# Editing a nanobody against Srp19

The target was Srp19, a signal recognition particle protein from a Candidatus Bathyarchaeota archaeon, or possibly one domain of it. The binder was a 112-residue nanobody, numbered here sequentially along its chain.

Target sequence: MRKKRRLVFWPAYFESNNTRGEGRRVPKAQAIRSVSIGELYRAAEELELNPELKPSSAYTKKPWDRTGSVIVNKAKSKTLTTTEIASRIRSNRSKR

Starting nanobody: EVQLVESGGGLVQAGGSLRLSCVASGITEENTLMAWYRQPPGNERDWVATISRKNTYYADSVKGRFTVSRDNAKNTLYLQMNSLEPEDTATYYCWDMDRNIWGQGTLVTVSS

Structure prediction before any mutation:
């Protein structure tokens, strides 16, 4: 049996204050300032990705910053999923 | 503005139990991602437990002894702590992870 593929997402992927070298994975125009792990998790939950939380884990590019991470089962490409999550976080902030 | 207030800390002997509460005030949403962290004296904050809409998550050091729960009607997050050990001594904080808001903390001291 082949293992189900899983995708890992970090708040750094979406952070507008990060350069791409610091781990941002969306265009700055689609990024979010000071994105939290909770916002990431909530977006994944609302997109029905069944997220699993890995609290206190550290992103390889920022090992000193233990933000935690979110793991989802792969349903679409990581690029498309990343874009959908970013859009959802932005949408959720606009409802404030 | 959402504010979080922890309570229920105190002095307890090893093997004892405490229940911590974290009351959210202001405009709140149900089933937000909430966590308990603790800061032992002279150390950094360590993750303890997290509750989402569907799941609970625990640090290995507290599994089987601590239970996180919530009452949405009261906007209250709970941490039931059983079989307390001196190493559990810390200031305990609740954290609204969606809004990145922390409470002020409540001190738990476990004596041997």
């Amino acid at each position: 049996m082949r293992k189900k593929r899983r995708l890992v997402f970090w708040p750094a992927y979406f952070e507008s204050n990060n350069t791409r070298g610091e781990g941002r994975r969306v265009p700055k125009a689609q990024a979010i300032r000071s994105v939290s792990i909770g916002e990431l998790y909530r977006a994944a939950e609302e997109l029905e990705l069944n997220p699993e939380l890995k609290p206190s884990s550290a992103y390889t590019k920022k090992p000193w910053d233990r933000t935690g991470s979110v793991i989802v089962n792969k349903a679409k490409s990581k690029t498309l999923t990343t874009t959908e999550i970013a859009s959802r976080i932005r949408s959720n902030r606009s409802k404030r | 503005e959402v504010q979080l207030v922890e309570s229920g800390g105190g002095l307890v002997q090893a093997g004892g139990s405490l229940r911590l509460s974290c009351v959210a005030s202001g405009i709140t949403e149900e089933n937000t991602l909430m966590a308990w962290y603790r800061q032992p004296p002279g150390n950094e904050r360590d993750w303890v437990a997290t509750i989402s809409r569907k799941n609970t998550y625990y640090a290995d050091s507290v599994k089987g002894r601590f239970t996180v729960s919530r009452d949405n009607a009261k906007n209250t997050l709970y941490l039931q702590m059983n079989s307390l050990e001196p190493e559990d001594t810390a200031t305990y904080y609740c954290w609204d992870m969606d809004r990145n808001i922390w409470g002020q903390g409540t001190l738990v001291t476990v004596s041997s």

The site on the target comprised a helical face (I37, G38, E39, Y41, R42, E45), a strand (E52, L53) and adjoining loop residues (S36, N50, P51, P55, S56). All structures and binding effects here came from computation, not measurement. Each design was built on and compared with the baseline, the best sequence up to that point.

## T50Y

Binder T50, in CDR2, rested against target L53. In the model, tyrosine here left the nanobody better at binding, and it became the baseline.

Y50 kept that contact, hydrogen-bonded to the L53 backbone and reached target P55. Covering more of this nonpolar patch probably outweighed the loss of the hydrogen bond from binder Y57 to target Y41.

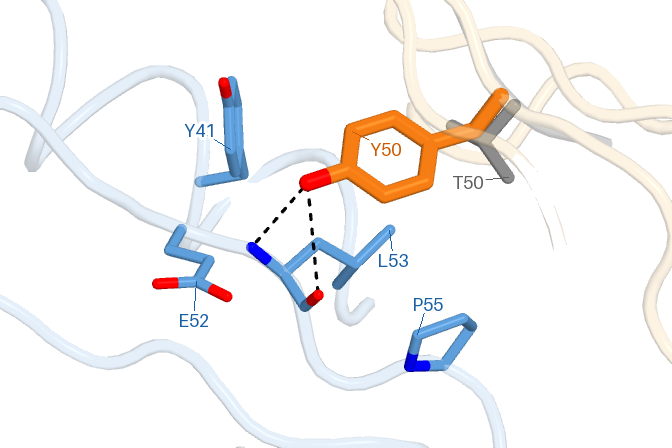
T50Y with target Y41, E52, L53 and P55, showing the old side chain in gray, the new one in orange and the target in blue. The close-ups each come from a single predicted structure, whose polar contacts are dashed; the text follows the consensus of the predictions, so the two can differ.

## N31S and Y50H

Binder N31, in CDR1, only grazed target R42, while Y50 covered target L53 and P55. Following both edits, the target was predicted to be bound better, and the pair was carried forward.

S31 made no lasting contact, and H50 kept both nonpolar contacts without the hydrogen bond. Binder T32 settled against target Y41 and R42, while binder D98 lost its salt bridge to R42. Neither edit could be credited alone, but tyrosine's hydrogen bond seemed dispensable.

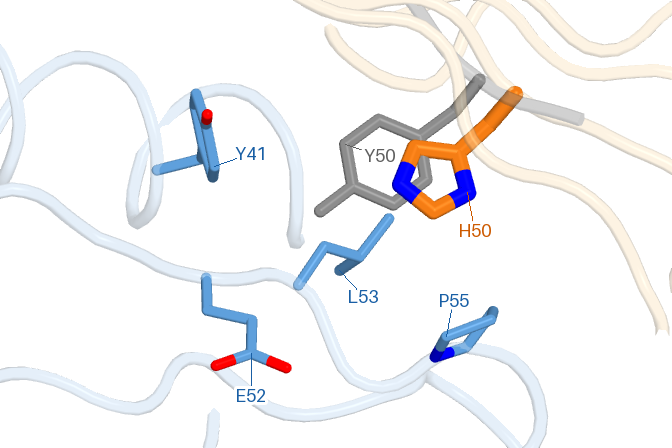
Y50H with target Y41, E52, L53 and P55.

## T32D

Binder T32, in CDR1, lay against target Y41 and R42. The aspartate variant was predicted to perform far worse than the baseline and was dropped.

D32 formed a salt bridge with R42, but the nanobody moved. Binder E29 lost its own bridge to R42, binder S52 left Y41, and binder D98 left target G38. The new charge pair apparently cost more than it supplied.

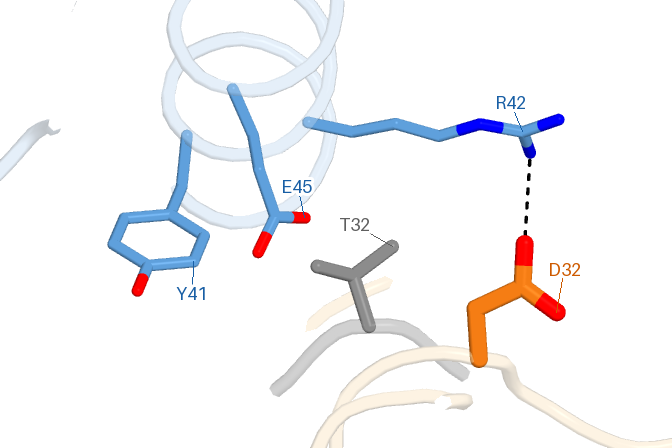
T32D with target Y41, R42 and E45.

## E29D, H50T and K54Y

Binder E29, in CDR1, paired with target R42, H50 touched target L53 and P55, and K54, in CDR2, had no stable partner. Predicted affinity was severely compromised, and the baseline stood.

The model could not place this nanobody reliably. Shorter side chains at 29 and 50 may have fallen short of their partners, but no single edit could be blamed.

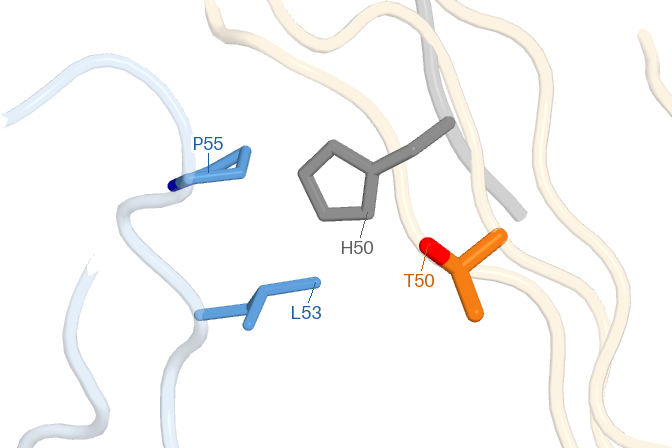
H50T with target L53 and P55.

## S52H

Binder S52, in CDR2, sat against target Y41. In the model, histidine made the nanobody a much poorer binder, so it was not kept.

H52 still touched Y41 and added a hydrogen bond to target E45. However, binder T32 lost hold of target Y41 and R42, and the bridge from binder E29 to R42 broke. The bulkier ring probably pushed CDR1 away from the helix.

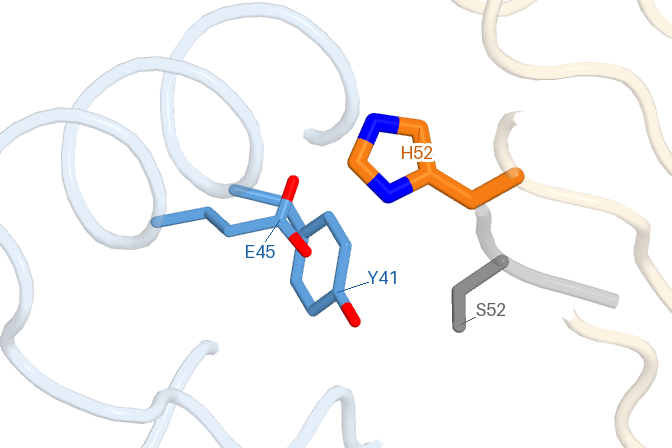
S52H with target Y41 and E45.

## D98L

Binder D98, in CDR3, touched target G38 and hydrogen-bonded through its backbone to target S36. With leucine there, the target was expected to be bound far more weakly, and the edit was discarded.

L98 kept the backbone bond but lay against target E39 instead of G38, and binder T32 again came away from target Y41 and R42. Leucine may have been a poor match for these charged surroundings.

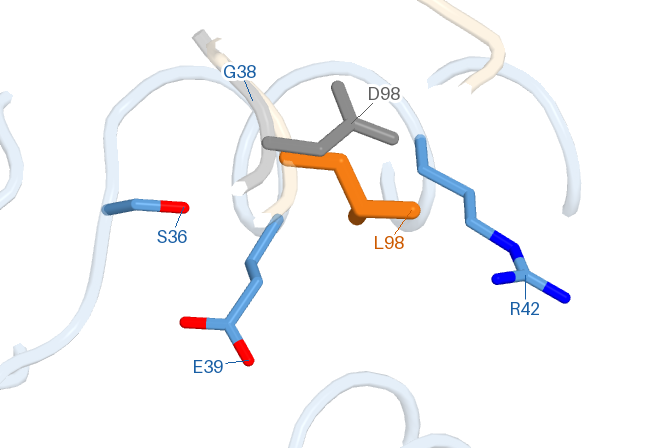
D98L with target S36, G38, E39 and R42.

## T32S, H50T and N55S

Binder T32 contacted target Y41 and R42, H50 contacted target L53 and P55, and binder N55, in CDR2, held nothing steadily. This variant performed worse in the prediction, leaving the baseline unchanged.

The nanobody repositioned. S32 kept R42 and traded Y41 for a hydrogen bond to target E45, while S55 stayed free. T50 no longer reached P55, and binder M97 left L53. Thinner coverage of that patch plausibly contributed, despite gains elsewhere, such as binder W47 meeting target S56.

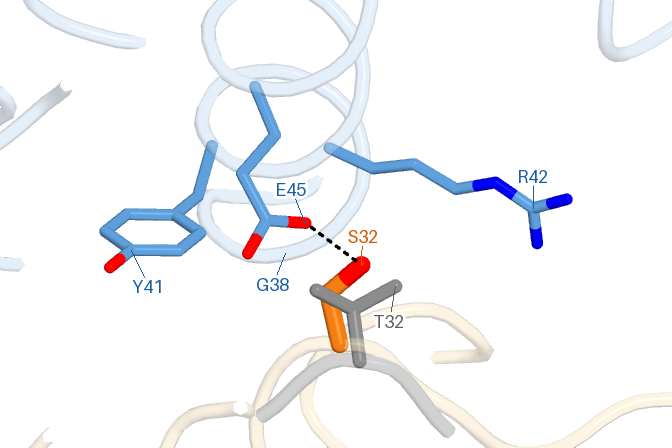
T32S with target G38, Y41, R42 and E45.

## E29P, L33R and D98S

Binder E29 paired with target R42, L33 in CDR1 leaned on target Y41 and L53, and D98 met target S36 and G38. Computed affinity fell sharply, and the design was set aside.

No dependable binding arrangement emerged. The edits removed acids near R42 and put a positive charge into a nonpolar contact, and either change could have been responsible.

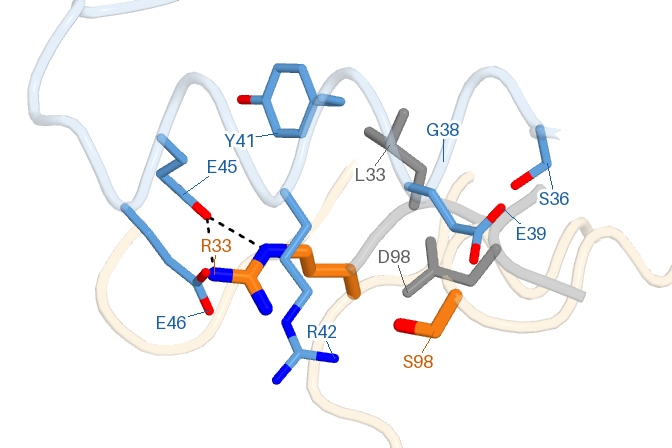
L33R and D98S with target residues including G38, Y41 and R42.

## M97T

Binder M97, in CDR3, nestled against target I37 and L53, and its backbone hydrogen-bonded to target S36 and G38. Threonine appeared to leave the modelled nanobody far worse at binding and was not adopted.

T97 retained only the S36 bond. New contacts from binder S52 to target Y41 and binder Y57 to target L53 did not compensate. Methionine's long, flexible side chain probably filled space that the short, branched threonine could not.

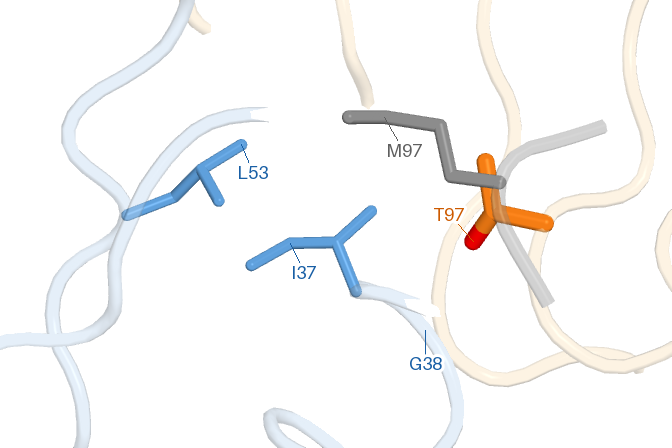
M97T with target I37, G38 and L53.

## T32S, L33T and D98N

Binder T32 and L33 both touched target Y41, with T32 also on R42 and L33 on L53. Binder D98 met target S36 and G38. After these edits, predicted binding was far weaker, and the baseline remained.

The nanobody shifted, and all three new residues merely brushed the target. Binder H50 left target P55, and binder R53 lost a salt bridge to target E45. Hydrogen bonds gained by binder S52 and Y57 seemed a poor exchange for close packing.

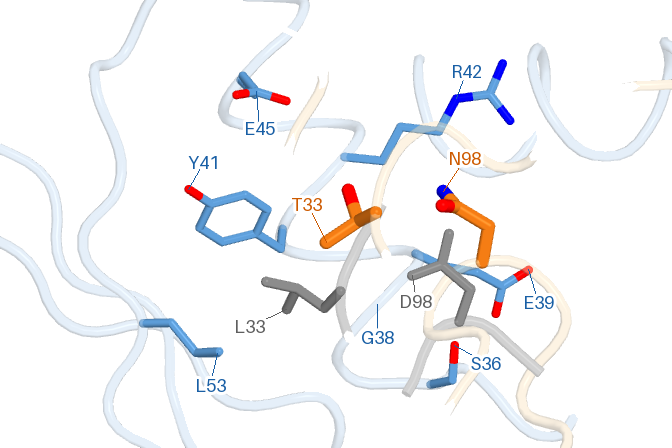
D98N and L33T with target residues including G38, Y41, R42 and L53.

## E29K, R53K and D98W

Binder E29 paired with target R42, and D98 met target S36 and G38. Binder R53, in CDR2, paired with target E45 but lay near the like-charged R42. This variant was computed to perform on par with the baseline, which was retained.

In an altered orientation, K29 had no steady partner, K53 scarcely reached E45, and binder T32 moved from target Y41 and R42 to E45. W98 lay against R42. Aromatic rings pair well with arginine, so this may have offset the lost salt bridges.

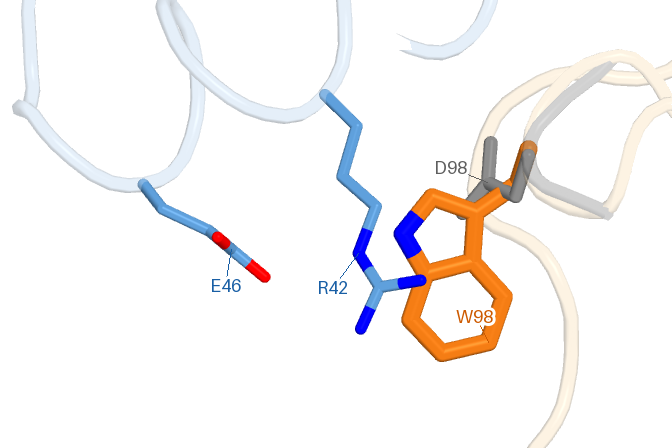
D98W with target R42 and E46, the old binder overlaid on the new pose.

## D98T

Binder D98 touched target G38 and made its backbone bond to target S36. Predicted affinity was compromised by threonine, and aspartate stayed.

T98 preserved both contacts, although binder R53 lost its bridge to target E45. The local contacts did not explain the decline, but removing a negative charge near target R42 may have mattered.

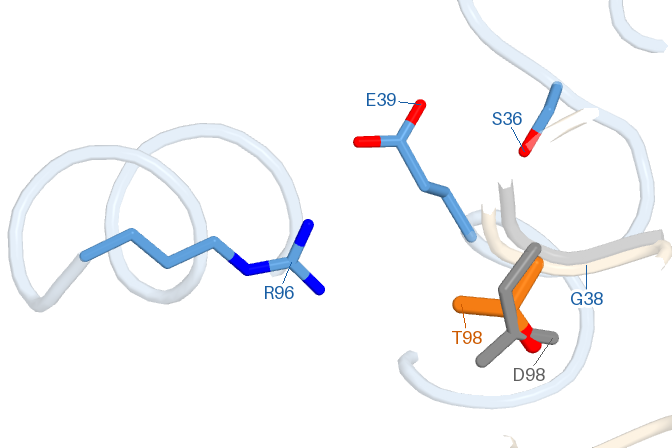
D98T with target S36, G38, E39 and R96.

## L33I and R53M

Binder L33 lay on target Y41 and L53, and binder R53 paired with target E45, close to R42. In the model, these edits left the nanobody far worse at binding, and neither was kept.

Its position on the target was uncertain. Isoleucine branches nearer the backbone than leucine and may have fitted badly, while methionine could not form a salt bridge. Their effects could not be separated.

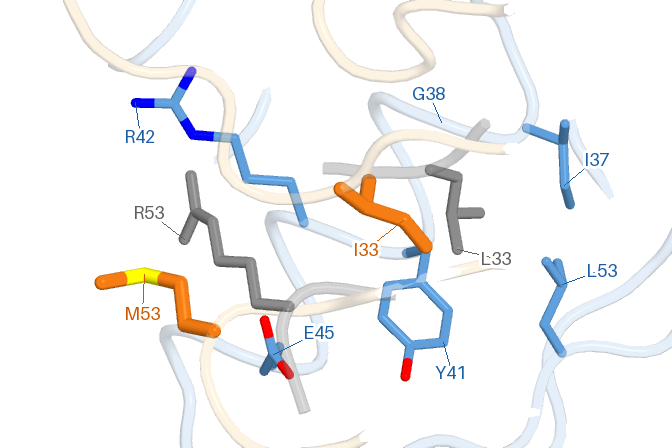
L33I and R53M with target residues including Y41, R42, E45 and L53.

## D98E

Binder D98 contacted target S36 and G38, with no salt bridge to R42. With glutamate, the target was predicted to be bound better, and this design became the baseline.

E98 kept both contacts and bridged to R42. The extra methylene probably brought the charge within reach without disturbing the backbone, an advantage that neither leucine nor threonine offered.

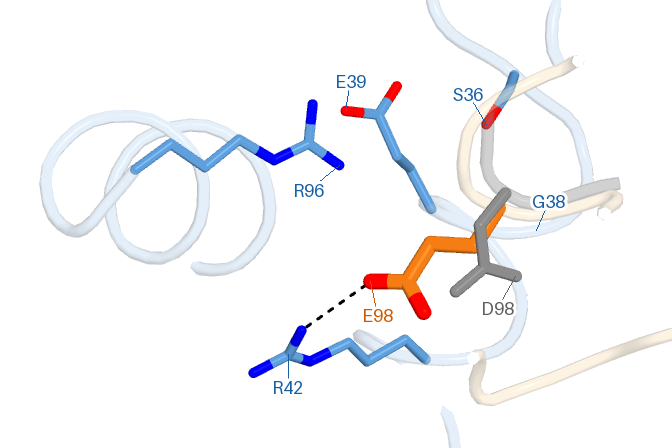
D98E with target S36, G38, E39, R42 and R96.

## N55R

Binder N55 had no persistent contact with the target. The arginine variant performed about as well as the baseline in the model and was not carried forward.

R55 found no partner either, which probably explained why it made so little difference.

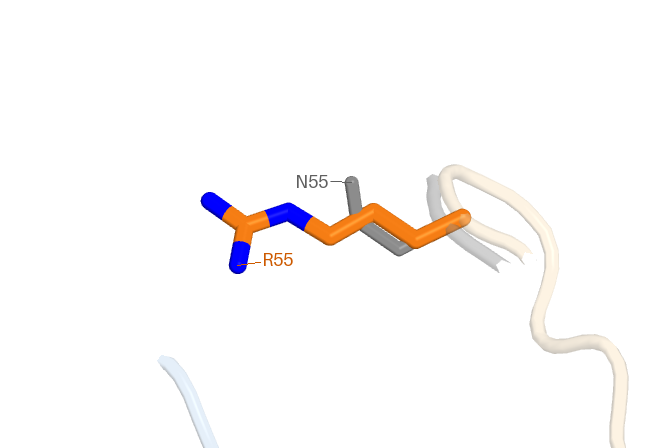
N55R, with no target residue near enough to be drawn.

## T32A, H50V and N55R

Binder T32 touched target Y41 and R42, H50 touched target L53 and P55, and N55 was free. Predicted affinity improved, and all three edits entered the baseline.

A32 kept R42, and V50 kept both L53 and P55. Binder R55 now hydrogen-bonded to target N50 and the backbone of target P51. The backbone of binder E30 bonded to R42, and binder L33 reached target G38. Binder D46 replaced Y37 in bonding to target S56, while binder M97 left L53.

Since N55R alone had been neutral, the smaller residues at 32 and 50 may have let the nanobody settle where the arginine could engage.

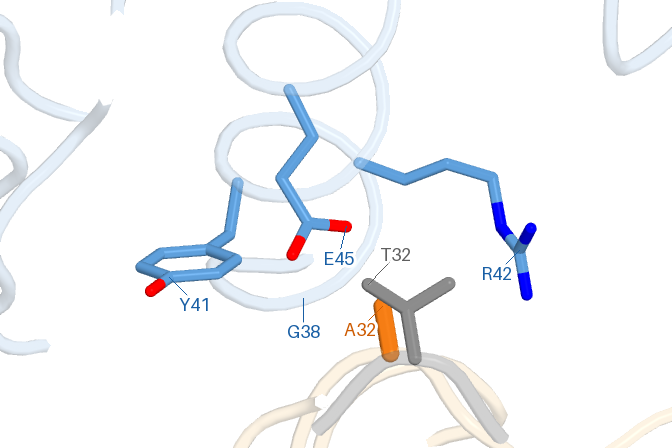
T32A with target G38, Y41, R42 and E45.

## The resulting nanobody

That design was the best overall, differing from the start by N31S, T32A, T50V, N55R and D98E. It was predicted to bind far better than the starting nanobody, with a confidently modelled interface.

Final sequence: EVQLVESGGGLVQAGGSLRLSCVASGITEESALMAWYRQPPGNERDWVAVISRKRTYYADSVKGRFTVSRDNAKNTLYLQMNSLEPEDTATYYCWDMERNIWGQGTLVTVSS

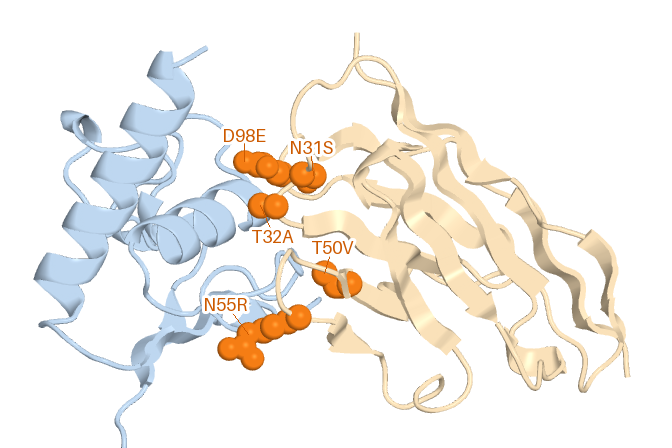
The whole final complex, with the target in pale blue, the binder in pale orange and side chains that differ from the start as orange spheres.

## What the predictions favored

On the target's nonpolar surface, the predictions favored methionine at binder 97 against I37, with backbone bonds to S36 and G38. They also favored a residue at binder 50 that covered both L53 and P55, as tyrosine, histidine and valine did and threonine did not. Binder L33, against target Y41 and L53, seemed worth keeping, although it was never edited alone.

Along the target's helix, they favored glutamate at binder 98 to reach R42, a small uncharged residue at 32, and serine at 52 beside Y41. Binder R53 supplied a positive partner for target E45. Arginine at binder 55 reached target N50 and P51 only alongside other edits.

The predictions disfavored aspartate at binder 32, histidine at 52, threonine at 97, and leucine or threonine at 98. Above all, they argued against adding a salt bridge or hydrogen bond at the expense of close packing around target Y41 and R42.